Client: The target is an ANTAR domain-containing protein: MVAVTLTCSDPAPSQLTAEAVTDLIWVHSRHEDRVEHIRTRVDLNCYRIAAAIIADTPDAATMNLRHVCERALQQAPALRGWCLALT

The starting nanobody is: EVQLVESGGGLVQPGGSLTLSCAASGFTFSKNLMAWYRQAPGKKRELVAGITSVGLTSYMDSVKGRFTISRDNAKNSVYLQMNSLRAEDTAVYYCAAYRRFGDRATTYWGQGTLVTVSS

Predicted starting complex, target first:
């Protein structure tokens, strides 16, 4: 399991449910990303996304998860104002 | 048995419009993430638009403002309204359903409907 965090810097508008965020990540998951499981936790101004990804290394799995999330952030209006955290 | 049946494809001139439909059966449609994908000859299948069970949408950049995904849960159907069509939109369009089982998902595909944009 690898994880990334989405954050927003301003007082967030209404946050999405964990189920809604998980669906948006699934729709942007490509076959070649090899995503097996996704779980999301919603905290104040924070979506914590954990995924099981088949890859050669944990760093490669994390990079794949970051790429999936970047596509979702770019293409889903409901994620406007959110970004990937550096850590 | 999950079935997804696309319709509405055809030949259209650049700048034209088409509406694609996907009729779903064999699962609880209202709870599922739905999407449209497309595949042009010699290219990989790519996401065009997605819609969650609660109506949140996502679009690839090249179709934003031209295409609209929608769903009608009473009719177990998902739609793709395609406006301002371009030659690069030529592809077989596939309906997809994402069935969730816990933290996993399985994707089901329709047979596809061909859209040709030709001047």
């Amino acid at each position: 399991m690898v994880a990334v965090t989405l954050t927003c810097s301003d007082p967030a508008p209404s946050q999405l449910t964990a189920e809604a965020v998980t669906d948006l990540i699934w729709v942007h998951s490509r076959h070649e990303d090899r995503v097996e499981h996704i779980r999301t936790r919603v905290d104040l101004n924070c979506y914590r996304i954990a995924a099981a990804i088949i890859a050669d290394t944990p760093d490669a799995a994390t990079m794949n998860l970051r790429h999936v999330c970047e596509r979702a952030l770019q293409q889903a209006p409901a994620l406007r104002g959110w970004c990937l955290a550096l850590t | 048995e999950v079935q997804l049946v696309e319709s509405g494809g055809g030949l259209v001139q650049p700048g034209g419009s088409l509406t694609l439909s996907c009729a779903a059966s064999g699962f609880t449609f209202s709870k599922n993430l739905m999407a449209w994908y497309r595949q042009a000859p010699g290219k990989k299948r790519e996401l065009v638009a997605g819609i969650t069970s609660v109506g949140l949408t996502s679009y690839m950049d090249s179709v934003k403002g031209r295409f609209t995904i929608s769903r009608d849960n009473a009719k177990n159907s998902v739609y793709l309204q395609m406006n301002s069509l371009r030659a690069e939109d030529t592809a077989v369009y596939y309906c997809a359903a994402y069935r969730r089982f816990g933290d996993r998902a399985t994707t089901y595909w329709g047979q596809g409907t061909l859209v040709t944009v030709s001047s």

Consultant: All structures and binding outcomes here are computed predictions, and none has been measured.

Client: Numbering sequentially along each chain, does Leu33Gly with Tyr59Asn do anything to binding at all?

Consultant: Yes, it greatly weakens predicted binding. In the nanobody's CDR1, Leu33 rests against the target's helical Asp23, Trp26 and Val27, while Tyr59 in CDR2 hydrogen-bonds to target Gln75, backbone to backbone. The variant has no reliable modelled placement. Glycine plausibly leaves a cavity, though either mutation could be responsible.

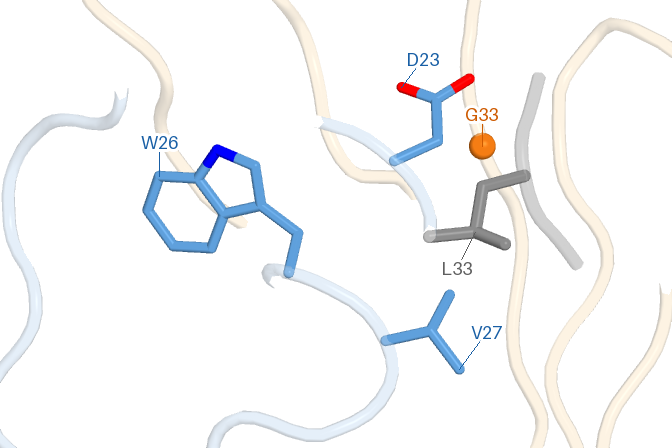
Leu33Gly is shown with the old side chain in gray, the new residue in orange, and target Asp23, Trp26 and Val27 in blue. Only one of the repeated predictions is pictured each time, with dashes for its possible hydrogen bonds; the discussion ignores those that don't recur across predictions.

Client: Is Thr52Ile a gain-of-affinity substitution?

Consultant: No, predicted affinity is essentially unchanged. This CDR2 residue still touches target Asp23 and Leu24 and now reaches Ala20. Binder Ser58, however, loses its hydrogen bond to the target's Gln75 backbone, perhaps offsetting the extra packing. The starting design remains the incumbent.

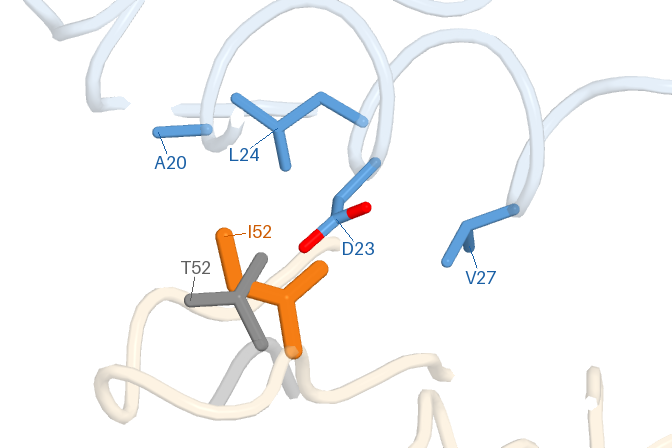
Thr52Ile is shown beside target Ala20, Asp23, Leu24 and Val27.

Client: What's the verdict on Ser58His?

Consultant: Unfavourable, with much weaker binding expected. Ser58 in CDR2 hydrogen-bonds to target His28 and the Gln75 backbone, and sits against Ala76. With histidine, no dependable complex emerges. A ring is probably too bulky for this small polar site.

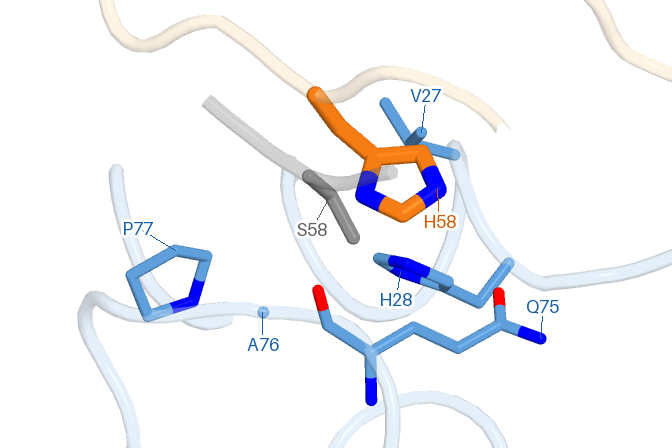
Ser58His is shown among target Val27, His28, Gln75, Ala76 and Pro77.

Client: Does Ala105Leu favour binding or disfavour it?

Consultant: The prediction is that it disfavours it. Ala105 in CDR3 lies against target Trp26. Leucine finds no additional partner, and binder Arg100 loses contact with target Thr22, so the added bulk may disturb the loop's fit.

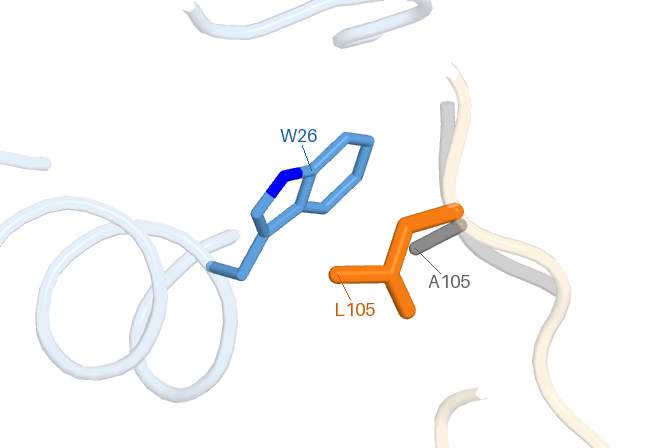
Ala105Leu is shown next to target Trp26.

Client: Is the Leu33Ile variant a gain or a loss for binding, in your view?

Consultant: Seemingly a gain, as modelled. Isoleucine keeps target Asp23 but gives up Trp26 and Val27. Elsewhere some contacts lapse, while binder Leu56 gains packing against target Leu24, and binder Ser58 against His28 and Gln75. The different branching may let CDR2 settle better. This variant becomes the incumbent.

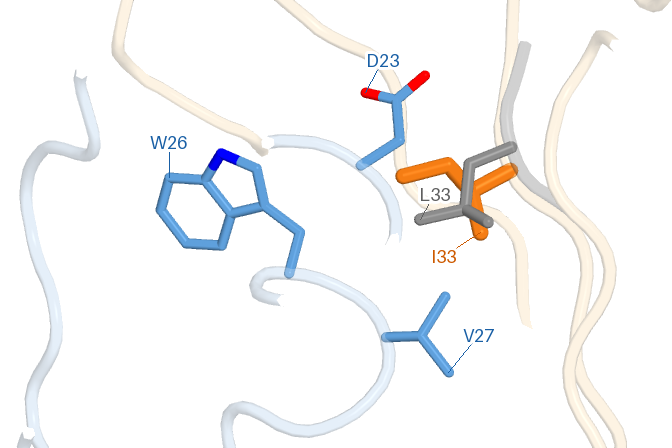
Leu33Ile is shown with target Asp23, Trp26 and Val27.

Client: Does the nanobody bind the target better with Thr57Leu and Arg100Trp?

Consultant: No, it is predicted to bind far worse. Arg100 in CDR3 forms a salt bridge with target Asp23 and leans on Trp26. Tryptophan keeps the Trp26 contact but cannot pair with the charge. Binder position 57 only grazes the target either way, so the lost bridge is the likelier cause, although CDR2 also loses some packing.

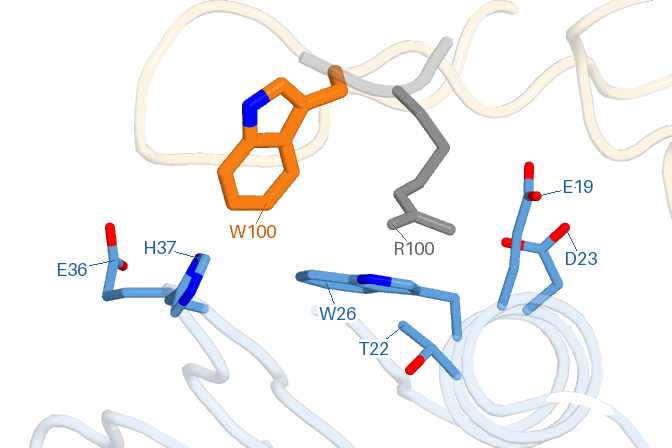
Arg100Trp is shown with target residues including Thr22, Asp23 and Trp26.

Client: Does Thr57Ile with Tyr59Phe do anything to binding?

Consultant: Not really, it's predicted to be neutral. Binder position 57 stays at the fringe of target residues 75 to 77. Phenylalanine preserves the backbone hydrogen bond to target Gln75, which needs no tyrosine hydroxyl. Neither mutation is kept.

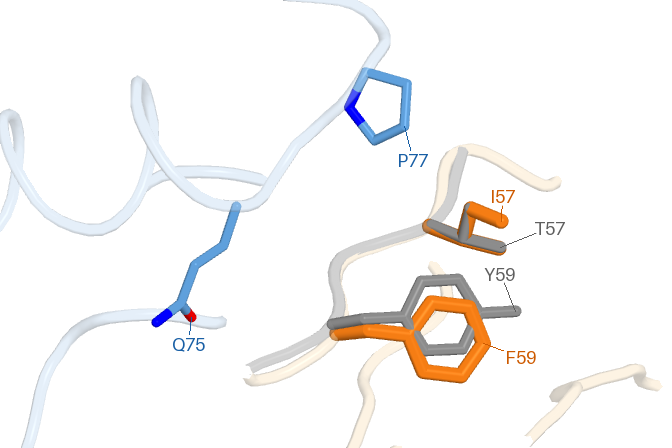
Thr57Ile and Tyr59Phe are shown near target Gln75 and Pro77.

Client: Is Asn32Ser with Thr52Ile a gain-of-affinity pair?

Consultant: Yes, computed affinity improves. Ile52 again adds target Ala20 to Asp23 and Leu24, and binder Ile33 picks up target Val27. Position 32 in CDR1 has no consistent target contact before or after. Since Thr52Ile alone is neutral in the starting design, its hydrophobic packing may pay off only alongside Ile33 or Ser32, or serine may help indirectly. Both mutations join the incumbent.

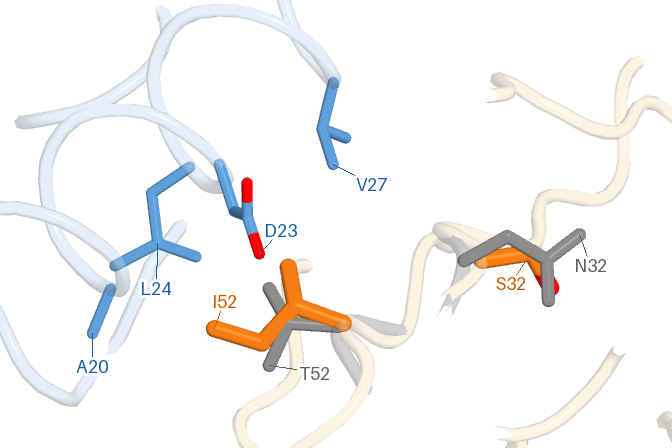
Thr52Ile and Asn32Ser are shown with target Ala20, Asp23, Leu24 and Val27.

Client: What's the verdict on Tyr98Ile with Arg104Ser?

Consultant: Favourable: predicted binding improves. In CDR3, position 98 trades a hydrogen bond to the target's Val27 backbone for packing against Trp26. Position 104 gives up its hydrogen bond and packing with target His37, leaving only glancing contact. Hydrophobic cover for Trp26 may explain the gain, but neither mutation is tested alone. Both are carried forward.

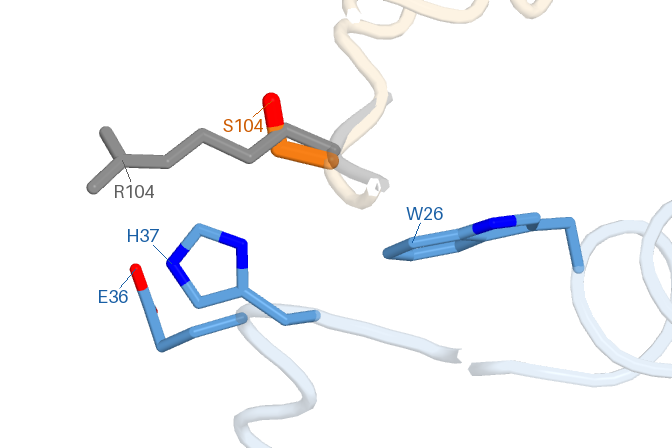
Arg104Ser is shown beside target Trp26, Glu36 and His37.

Client: Does Ile33Tyr with Arg100Tyr favour binding or disfavour it?

Consultant: It strongly disfavours it in the prediction. The incumbent's Ile33 and Arg100 both meet target Asp23, through packing and a salt bridge respectively. The variant cannot be placed with confidence. Crowding at 33 and lost charge at 100 are both plausible causes.

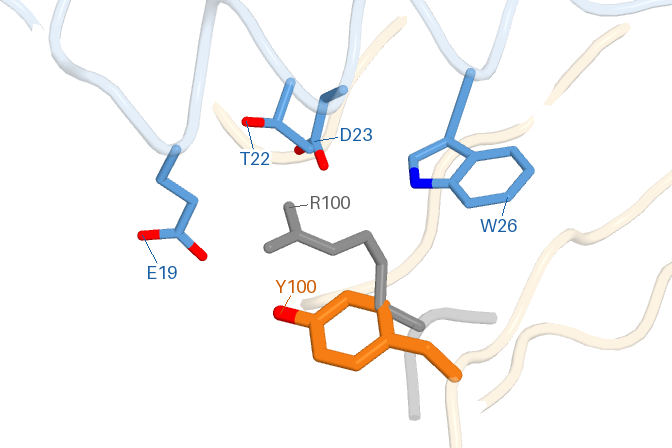
Arg100Tyr is laid onto the earlier design's pose, with target Glu19, Thr22, Asp23 and Trp26.

Client: Is the variant with Tyr59Leu and Ile98Met a gain or a loss?

Consultant: Seemingly neither; the prediction is a wash. Leucine retains the backbone bond to target Gln75, and methionine takes over isoleucine's contact with target Trp26. Both positions appear to accept another hydrophobic side chain. The incumbent stands.

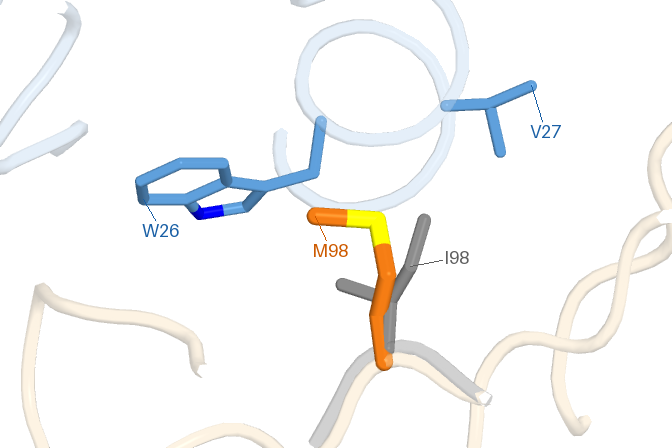
Ile98Met is shown near target Trp26 and Val27.

Client: Does the nanobody bind better with Ser104Arg and Thr106Ile?

Consultant: No, modelled binding is about the same. Arginine regains packing against target His37 without evident benefit, while neither residue at binder position 106 engages the target consistently. Neither mutation is retained.

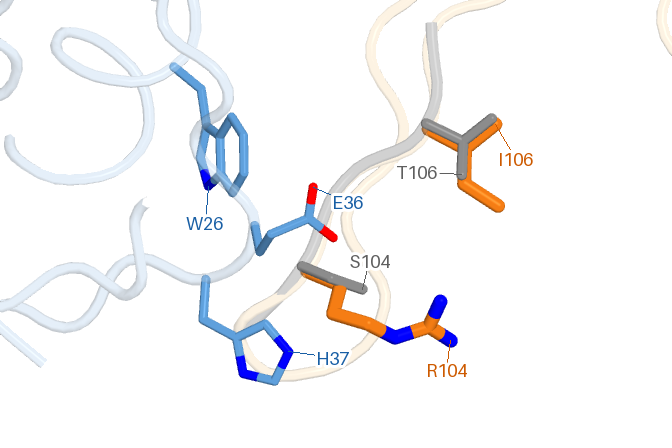
Ser104Arg and Thr106Ile are shown with target Trp26, Glu36 and His37.

Client: Does Ala105Tyr do anything to binding?

Consultant: Yes, it is expected to weaken it. Tyrosine keeps target Trp26, reaches Thr22 and Asp23, and hydrogen-bonds to Asp23, but binder Ile98 loses its contact with Trp26. The added contacts don't explain the decline; fitting in the large ring may cost more than they return.

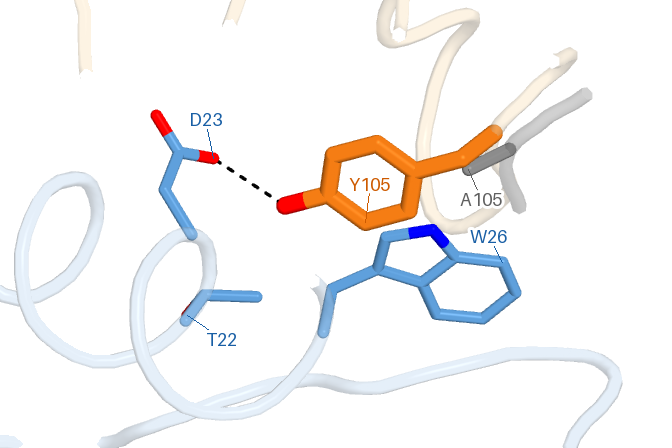
Ala105Tyr is shown beside target Thr22, Asp23 and Trp26.

Client: Is Asp103Glu with Ser104Arg a gain-of-affinity pair?

Consultant: No, predicted affinity is about unchanged. Like aspartate, glutamate at this CDR3 position forms a salt bridge with Arg39 and a backbone hydrogen bond with Ile38 on the target's strand. Arg104 adds a salt bridge to target Glu36 and a hydrogen bond to His37, perhaps offset by the cost of shedding water. The incumbent stays.

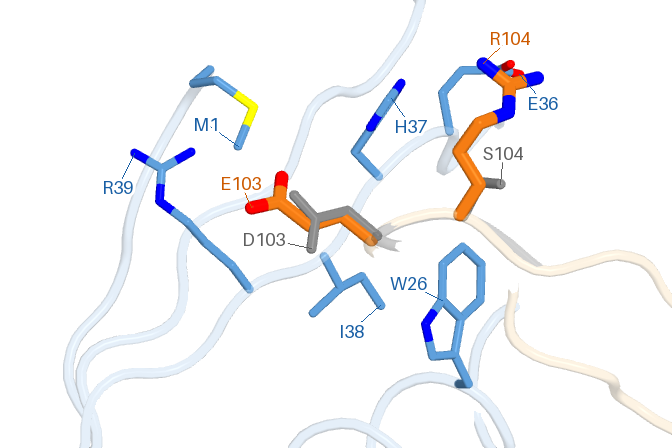
Asp103Glu and Ser104Arg are shown with target residues including Glu36, His37, Ile38 and Arg39.

Client: What's the verdict on Ala105Val?

Consultant: Neutral, with computed binding much the same. Valine still touches target Trp26. Binder Ile98 loses that partner, while binder Ser104 gains a hydrogen bond to the target's Glu36 backbone. This modest increase in size seems tolerable, but it isn't adopted.

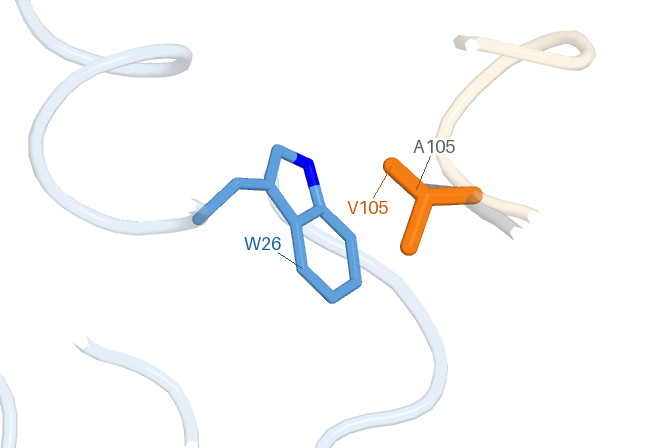
Ala105Val is shown next to target Trp26.

Client: Does Asp103Lys with Ala105Met favour binding or disfavour it?

Consultant: It heavily disfavours predicted binding. Lysine loses both the salt bridge to target Arg39 and the backbone bond to Ile38, probably through repulsion between like charges. Methionine still meets target Trp26, but binder Ile98 no longer does, so bulk at 105 may share the blame.

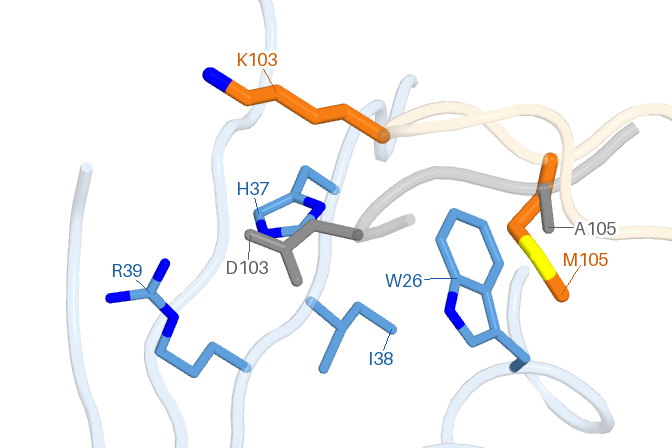
Asp103Lys and Ala105Met are shown with target Trp26, His37, Ile38 and Arg39.

Client: Which design ranks best overall?

Consultant: The incumbent carrying Asn32Ser, Leu33Ile, Thr52Ile, Tyr98Ile and Arg104Ser. Its interface is confidently modelled, and it is predicted to bind far better than the start. Its sequence is: EVQLVESGGGLVQPGGSLTLSCAASGFTFSKSIMAWYRQAPGKKRELVAGIISVGLTSYMDSVKGRFTISRDNAKNSVYLQMNSLRAEDTAVYYCAAIRRFGDSATTYWGQGTLVTVSS

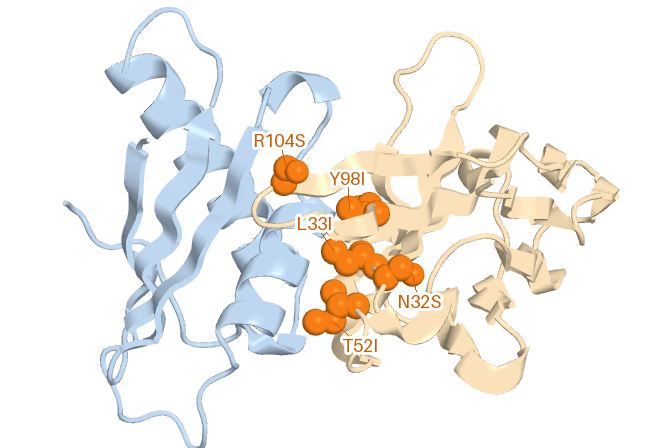
The final complex is shown with the target pale blue, the binder pale orange, and side chains that differ from the start as orange spheres.

Client: What does this target want from a binder?

Consultant: The predictions favour medium-sized hydrophobic side chains along the target's helix: binder Ile33 against Asp23, Ile52 against Ala20, Asp23 and Leu24, Leu47 against Val27 and His28, and isoleucine or methionine at 98 against Trp26. They also favour complementary charges, with Arg100 facing target Asp23 and an acidic residue at 103 facing target Arg39, though that evidence comes from paired mutations.

Binder position 58 suits a small hydrogen-bonding serine, and 105 suits alanine or valine. Position 59 bonds through its backbone and accepts tyrosine, phenylalanine or leucine, while 104 takes serine or arginine. Binder Leu56 covers target Leu16 and Ala78, and framework Asp61 and Lys64 hydrogen-bond to target Gln74, but these, like Leu47, are never varied.

The predictions argue against bulky residues at 58 or 105 and, less directly, against glycine or tyrosine at 33, aromatics at 100 and a positive charge at 103. Extra contacts alone don't ensure better predicted binding.